The target is a DUF4406 domain-containing protein from a Chloroflexota bacterium.

Target sequence: MKRVYLATPITSVPETQRQTIVRWCHWYIQNALADKDVFCPAIEYDTRWANGPAQTEDDLIAIRDRSWAKLDSSDELHVLHPDLSTNAAIEFGYAMGLNLEKVVVIAFAEWLKGTLKNYRLRLLMHKSTVEFKSHSLAELGLVSTNH

Starting nanobody, numbered sequentially along the chain: QVQLVESGGGLVQAGGSLRLSCAVSGRTDSITAYGWFRQAPGKEREFVATILRKSGITLYADSVKGRFTISRDTAKNMVFLQMNSLKIEDTALYYCAVVDSFLSDIPVREEEYDYWGQGTQVTVSS

Backbone model:
Amino acid sequence: MKRVYLATPITSVPETQRQTIVRWCHWYIQNALADKDVFCPAIEYDTRWANGPAQTEDDLIAIRDRSWAKLDSSDELHVLHPDLSTNAAIEFGYAMGLNLEKVVVIAFAEWLKGTLKNYRLRLLMHKSTVEFKSHSLAELGLVSTNH
Amino acid sequence: QVQLVESGGGLVQAGGSLRLSCAVSGRTDSITAYGWFRQAPGKEREFVATILRKSGITLYADSVKGRFTISRDTAKNMVFLQMNSLKIEDTALYYCAVVDSFLSDIPVREEEYDYWGQGTQVTVSS
């Protein structure tokens, strides 16, 4: 079974965007990654981001070390909107330095005006193992209810 | 189905050096980390060093920091432990081990390691 790290912006976006991202994470895991062993910080460590800040600098170091161990042991990185989160962008850059089988960069069409604007992130996408996908936010609303 | 074979152990005087080797064979594509452990007579097996497969990030037990170096030859599926400035308390049976799973953190506990070699003896004399 392939091991997948699913990275997303969490604390760097407004709450309504965060709720949309979490709903998308559940959908994406169930629909695109159903046959894979997925680690998703947005789902796994939500209390770390929403309800319990790191208590010390040692706590922050431990959280970082766990995240990097997870990435190191992953076969694939799937990263949503690395342009909206310093942490997601760092994880993307770290994963590009690793020799992962596959890296997928995902954006919501409604949040992305044209192309991913960050020039340095676009340079990191030059490897042949990197894919870009655009998803419509309408899928998130229309999949659950059709208003 | 991973097999590990350690070599390079032996008798060495205190202050001396040894290099241990570990040949890793079988289904190696899913290995995520490599480690060395040691067991002195009458003691629990203890962590010595680990190296992560992809990044090459290393971590050492405090007792060996600055004296021991873990490394890999990825082309030959080999793991090494260079042991310098050896002390009498370094006398132990040394084991190579690998992790074949998603890592929760940097793997320093023996229960995190899935496959083990039979060990190679290192004896440090005065």

All structures and binding effects here are computed, not measured.

## L103->S

Does the binder swap L103->S affect predicted binding? It seems to: binding weakens sharply relative to the starting design, our first baseline. L103, in CDR3, rests against target A69 and S73 while its backbone hydrogen-bonds to K70 and S73. The mutant cannot be placed reliably on the target, perhaps because serine is too small and polar to seat the loop.

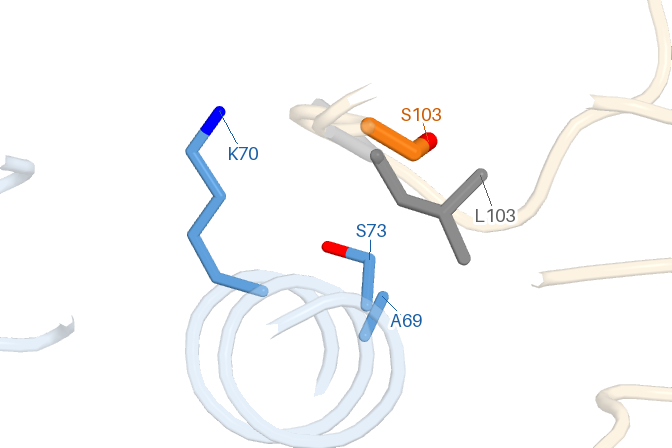
L103->S beside target A69, K70 and S73, with the old side chain gray, the new one orange and target residues blue. Throughout, dashed lines are the polar contacts of just the one model drawn; the description keeps to bonds found in a majority of the models.

## S104->T

How does S104->T compare with the baseline in predicted affinity? It falls short. S104 in CDR3 only brushes target R66 and K70, and the mutant has no dependable bound arrangement. Threonine's branching may strain the loop, but such light contacts do not explain the loss.

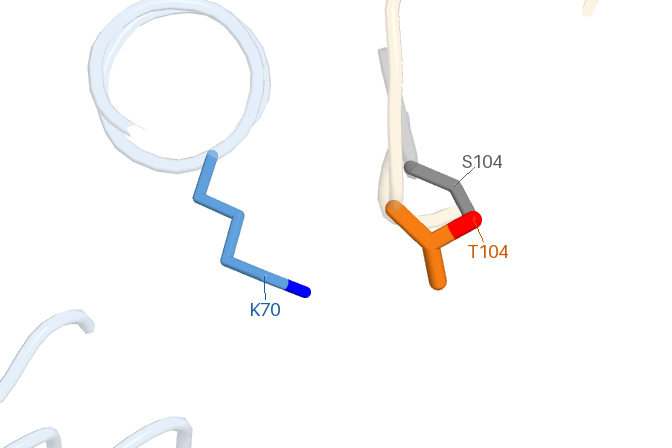
S104->T near target K70.

## S30->Y and S101->E

Do S30->Y and S101->E raise predicted binding? They don't; they lower it. The backbone of S30 in CDR1 hydrogen-bonds to target R3, and S101 in CDR3 grazes target R3 and S73. The mutant's placement is uncertain, and neither the added ring nor the added charge can be blamed alone.

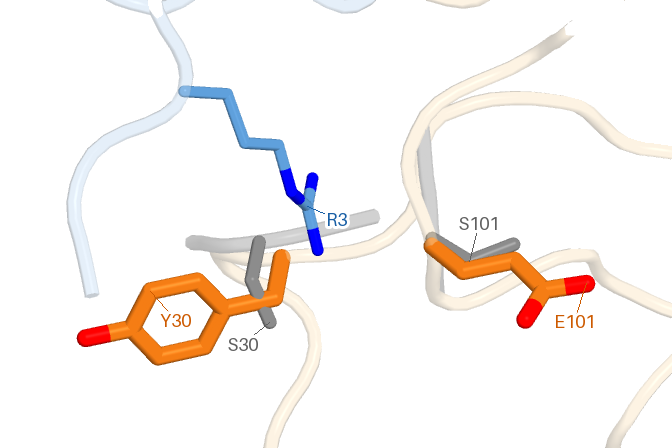
S30->Y and S101->E around target R3.

## F102->W

Would F102->W tighten or loosen the modelled grip? Tighten it, and this mutant becomes the baseline. F102 in CDR3 sits between the target's strand residues R3, V4, D37 and F39 and its K70, S73 and S74, around a helix end.

Tryptophan keeps these neighbors, reaches target V38, and hydrogen-bonds to S74 and the K70 backbone. Its larger ring and NH donor plausibly suit this partly polar pocket, outweighing a lost bond from the binder's L103 backbone to target K70.

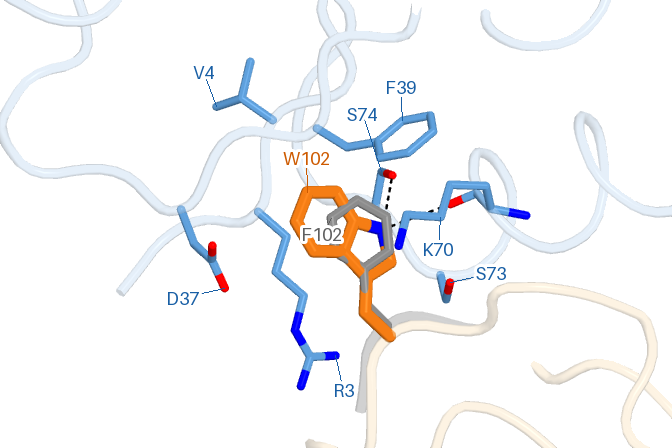
F102->W among target R3, V4, D37, F39, K70, S73 and S74.

## D105->T

Does D105->T change how the nanobody is predicted to bind? Apparently so: binding improves, and the swap is kept. D105 in CDR3 leans on target R66, whereas threonine just skims A69. The binder's L103 regains a backbone hydrogen bond with target K70, so the benefit may come from how the loop settles.

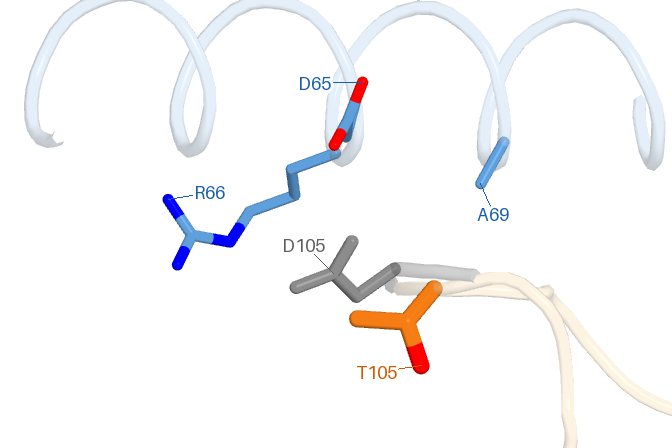
D105->T near target D65, R66 and A69.

## W102->Y

How does the computed affinity of W102->Y measure up to the baseline? It falls far short. In the current baseline's model, the binder's W102 hydrogen-bonds to target D37. Tyrosine bonds instead to target S74 and the backbone of V4 and Y5, and no longer presses against V4.

Binder K54 gains a bond to the target's S74 backbone, but L103 and S104 lose theirs to target K70. Accommodating the hydroxyl may pull CDR3 out of position.

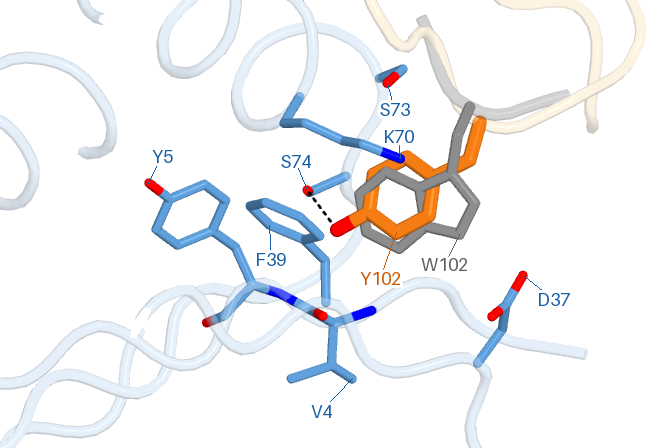
W102->Y among target V4, Y5, D37, F39, K70, S73 and S74.

## D100->E and L103->Y

Do D100->E and L103->Y increase predicted binding? No, they reduce it greatly. D100 in CDR3 holds target R3 through a salt bridge and a backbone hydrogen bond, while the longer glutamate hardly meets it. Y103 keeps leucine's contacts and adds a hydrogen bond to target D72.

Nearby, binder W102 and S104 lose their bonds to target D37 and K70, respectively. The bulkier pair may distort the loop, though their effects cannot be separated.

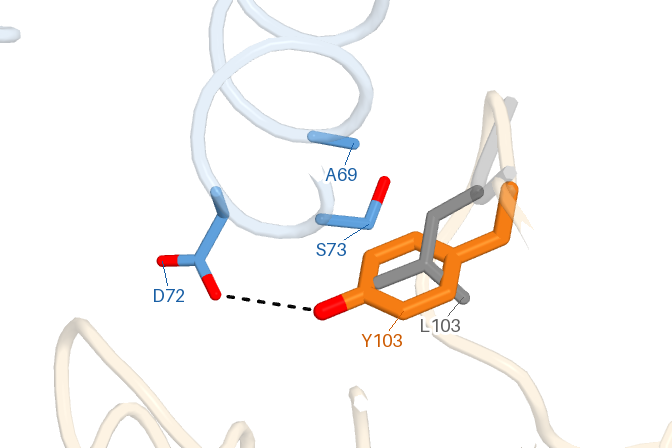
L103->Y beside target A69, D72 and S73.

## S30->E and S101->Q

Would S30->E with S101->Q strengthen or weaken the predicted hold? Weaken it. Little changes locally: E30 keeps the backbone bond to target R3, and Q101 remains in faint contact with that arginine. The cost may be indirect, since binder D100 loses its salt bridge to R3, L103 loses its backbone bond to target K70, and W102 switches hydrogen-bond partners.

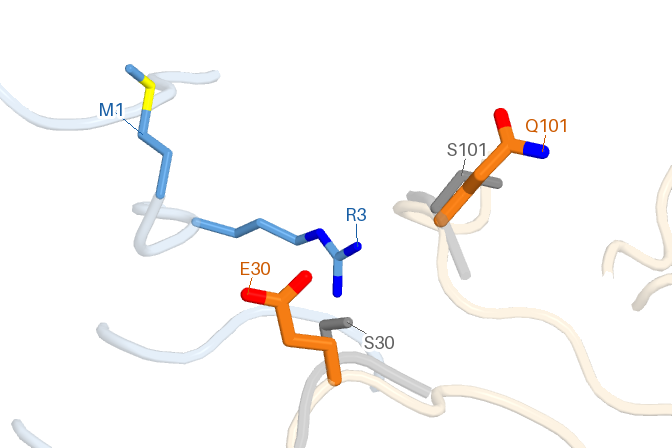
S30->E and S101->Q near target M1 and R3.

## I57->E and D100->E

Do I57->E and D100->E affect predicted binding? They don't appear to, so the baseline stands. I57 in CDR2 lightly touches target Y94, and glutamate there finds no lasting partner. E100 keeps the backbone bond to target R3 but not the salt bridge. Tolerance of D100->E here hints that L103->Y contributes to the earlier large loss, although neither is tested alone.

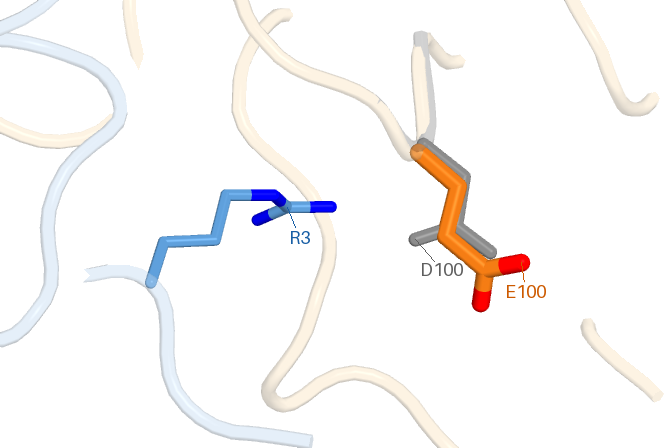
D100->E beside target R3.

## I57->R and S104->D

How does the mutant with I57->R and S104->D compare in expected affinity? It outperforms the baseline, and both swaps carry forward. Binder R57 trades isoleucine's glancing contact with target Y94 for a salt bridge to D72. Where binder S104 hydrogen-bonds to target K70, aspartate forms salt bridges with R66 and K70. Both new charges complement the target helix, a likely reason for the gain, but neither earns sole credit.

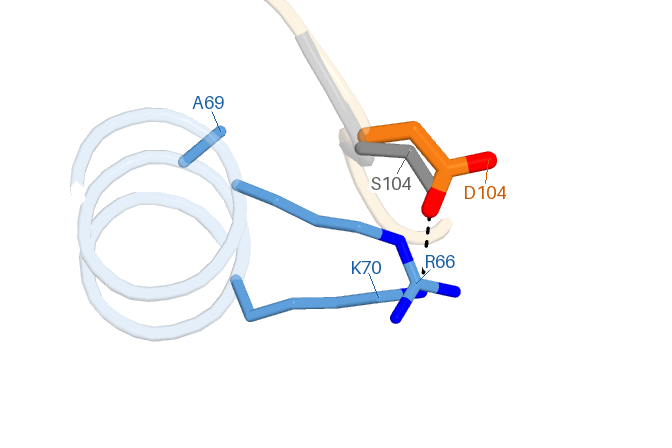
S104->D near target R66, A69 and K70.

## S55->R

Does S55->R raise computed binding? It doesn't; it lowers it steeply. S55 in CDR2 hydrogen-bonds to target D72 through both backbone and side chain. Despite its opposite charge, arginine abandons D72, lying against target G97 and L98 and bonding to the Y94 backbone. Binder K54 also loses contact with target L100. Serine's short reach appears to be what suits D72 from this position.

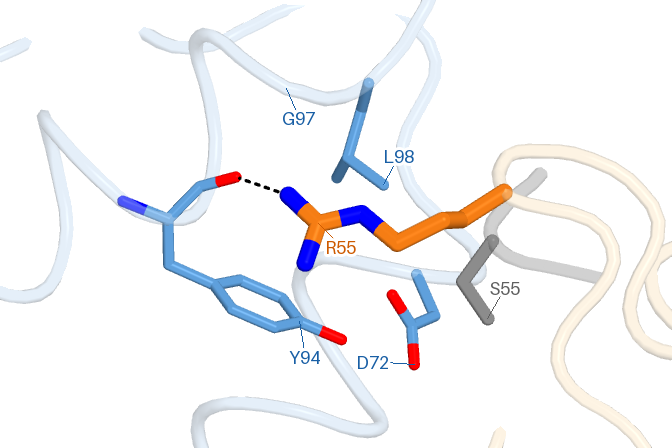
S55->R with target D72, Y94, G97 and L98.

## S101->V

Would S101->V tighten or loosen the predicted grip? Loosen it. Serine and valine alike only graze target R3 and S73, so their own contacts offer no explanation. However, binder D100 loses its salt bridge to R3, and W102 shifts its hydrogen bonding from target D37 to S74 and the K70 backbone. A branched residue between these neighbors may unsettle both.

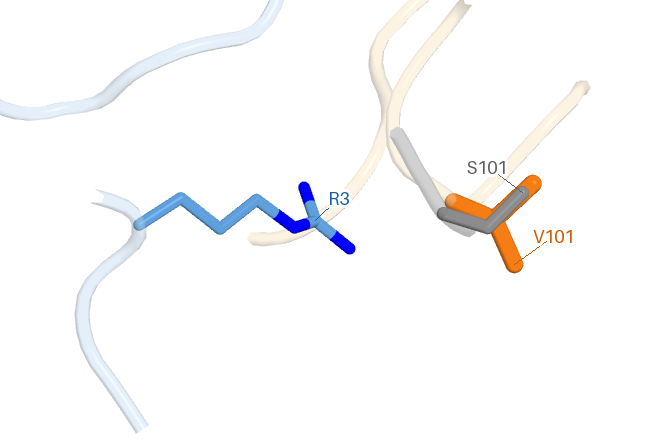
S101->V near target R3.

## L103->V

Does L103->V make a difference to modelled binding? It seems to: binding weakens. Valine still meets target A69 and keeps the backbone bond to S73, but gives up leucine's packing against S73 and its backbone bond with K70. The shorter side chain may cover too little of the helix.

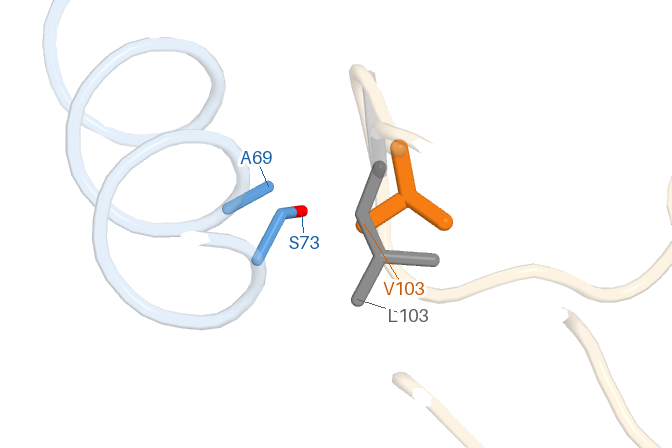
L103->V beside target A69 and S73.

## D29->S and L103->I

Where does D29->S with L103->I stand in predicted affinity? It closely matches the baseline and is not adopted. D29 in CDR1 has no stable partner, and serine only brushes target D75. I103 keeps and loses the same contacts as valine.

Meanwhile, binder T32 gains a hydrogen bond to target R3, and D104 rests against target R66 without the salt bridge. Gains and losses may cancel.

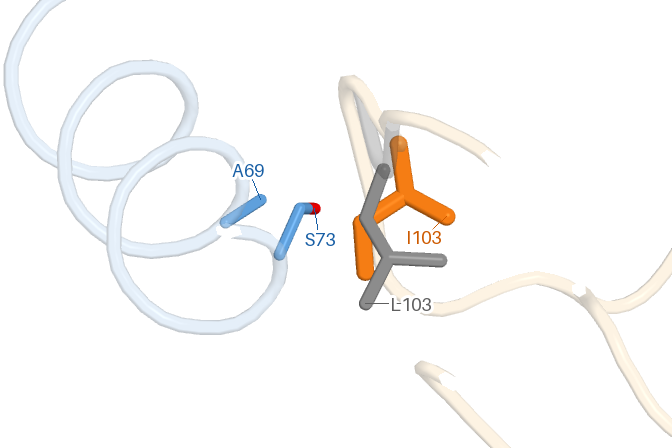
L103->I beside target A69 and S73.

## L103->I and I106->L

Do L103->I and I106->L raise predicted binding? They do, and the pair joins the baseline. I103 again keeps contact with target A69 and the backbone bond to S73, while neither residue at CDR3 position 106 steadily touches the target. Binder T32 again bonds to target R3 and D104 settles against target R66, but D100 loses its backbone bond to R3.

These contacts resemble the previous mutant's and do not explain the gain. Position 106 might act through loop shape, though it is never changed alone.

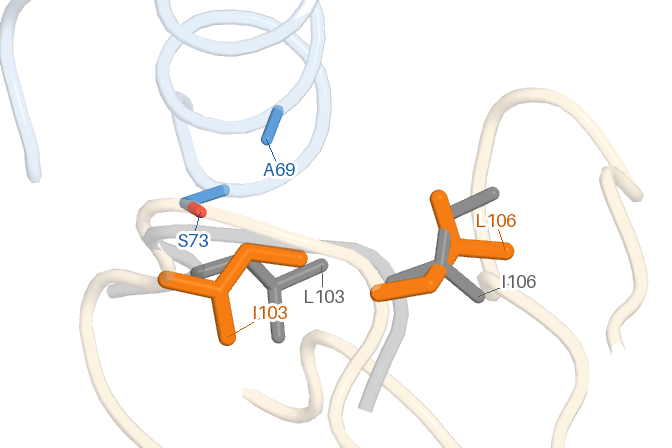
L103->I and I106->L, with target A69 and S73.

## W102->F

Would W102->F firm up or relax the modelled hold? Relax it. Phenylalanine occupies the same pocket but loses contact with target V4 and cannot donate the hydrogen bond to D37. The salt bridge from binder R57 to target D72 also disappears. As with the opposite swap, tryptophan's size and ring NH seem to matter.

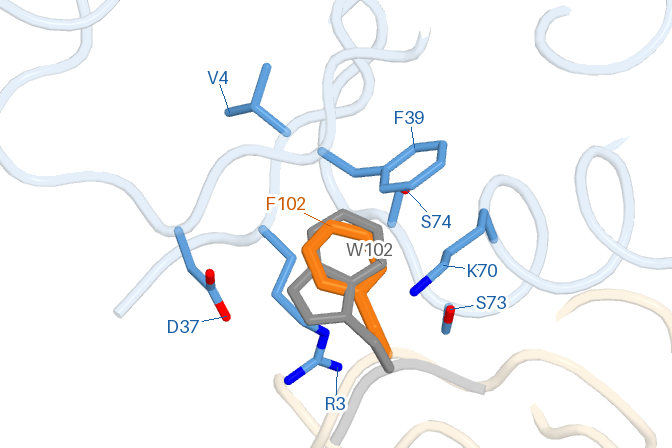
W102->F among target R3, V4, D37, F39, K70, S73 and S74.

## I31->Q

Does I31->Q alter predicted binding? It doesn't appear to, and the baseline keeps isoleucine. I31 in CDR1 scarcely reaches target R3, and glutamine makes no lasting contact, so there is probably little to gain or lose.

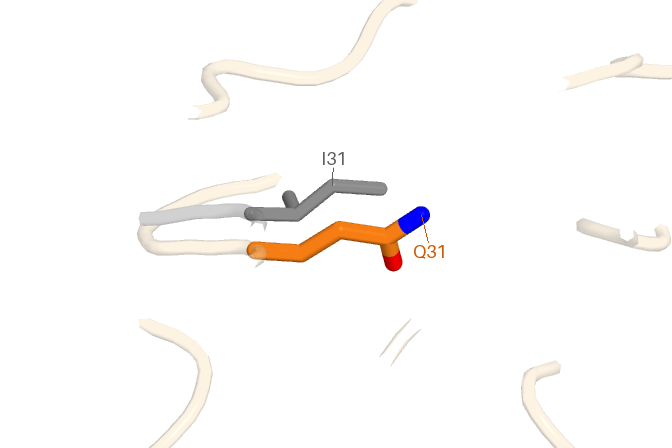
I31->Q, with no target residue close enough to be drawn.

## What the predictions favor

The best design carries I57->R, F102->W, L103->I, S104->D, D105->T and I106->L, and is predicted to bind far better than the start, with a confidently modelled interface.

Final sequence: QVQLVESGGGLVQAGGSLRLSCAVSGRTDSITAYGWFRQAPGKEREFVATILRKSGRTLYADSVKGRFTISRDTAKNMVFLQMNSLKIEDTALYYCAVVDSWIDTLPVREEEYDYWGQGTQVTVSS

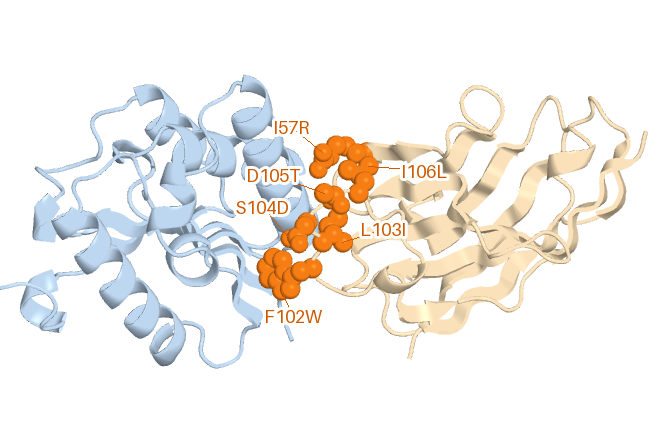
The final complex, with the target pale blue, the binder pale orange and side chains that differ from the start as orange spheres.

The predictions favor a binder anchored by tryptophan at 102, filling the pocket between the target's strands and helix and donating a hydrogen bond. Next to it, they favor leucine or isoleucine at 103 over target A69. Along the helix, they reward complementary charges, tested together: aspartate at 104 near target R66 and K70, and arginine at 57 facing target D72. Serine at 55 also holds D72, while binder S30, T32 and D100 engage target R3. Threonine is preferred to aspartate at 105.

They disfavor tyrosine or phenylalanine at 102, serine or valine at 103, threonine at 104 and arginine at 55. Every mutant that enlarges S101 also fares worse, though only valine is tested alone, so serine is the safer choice there.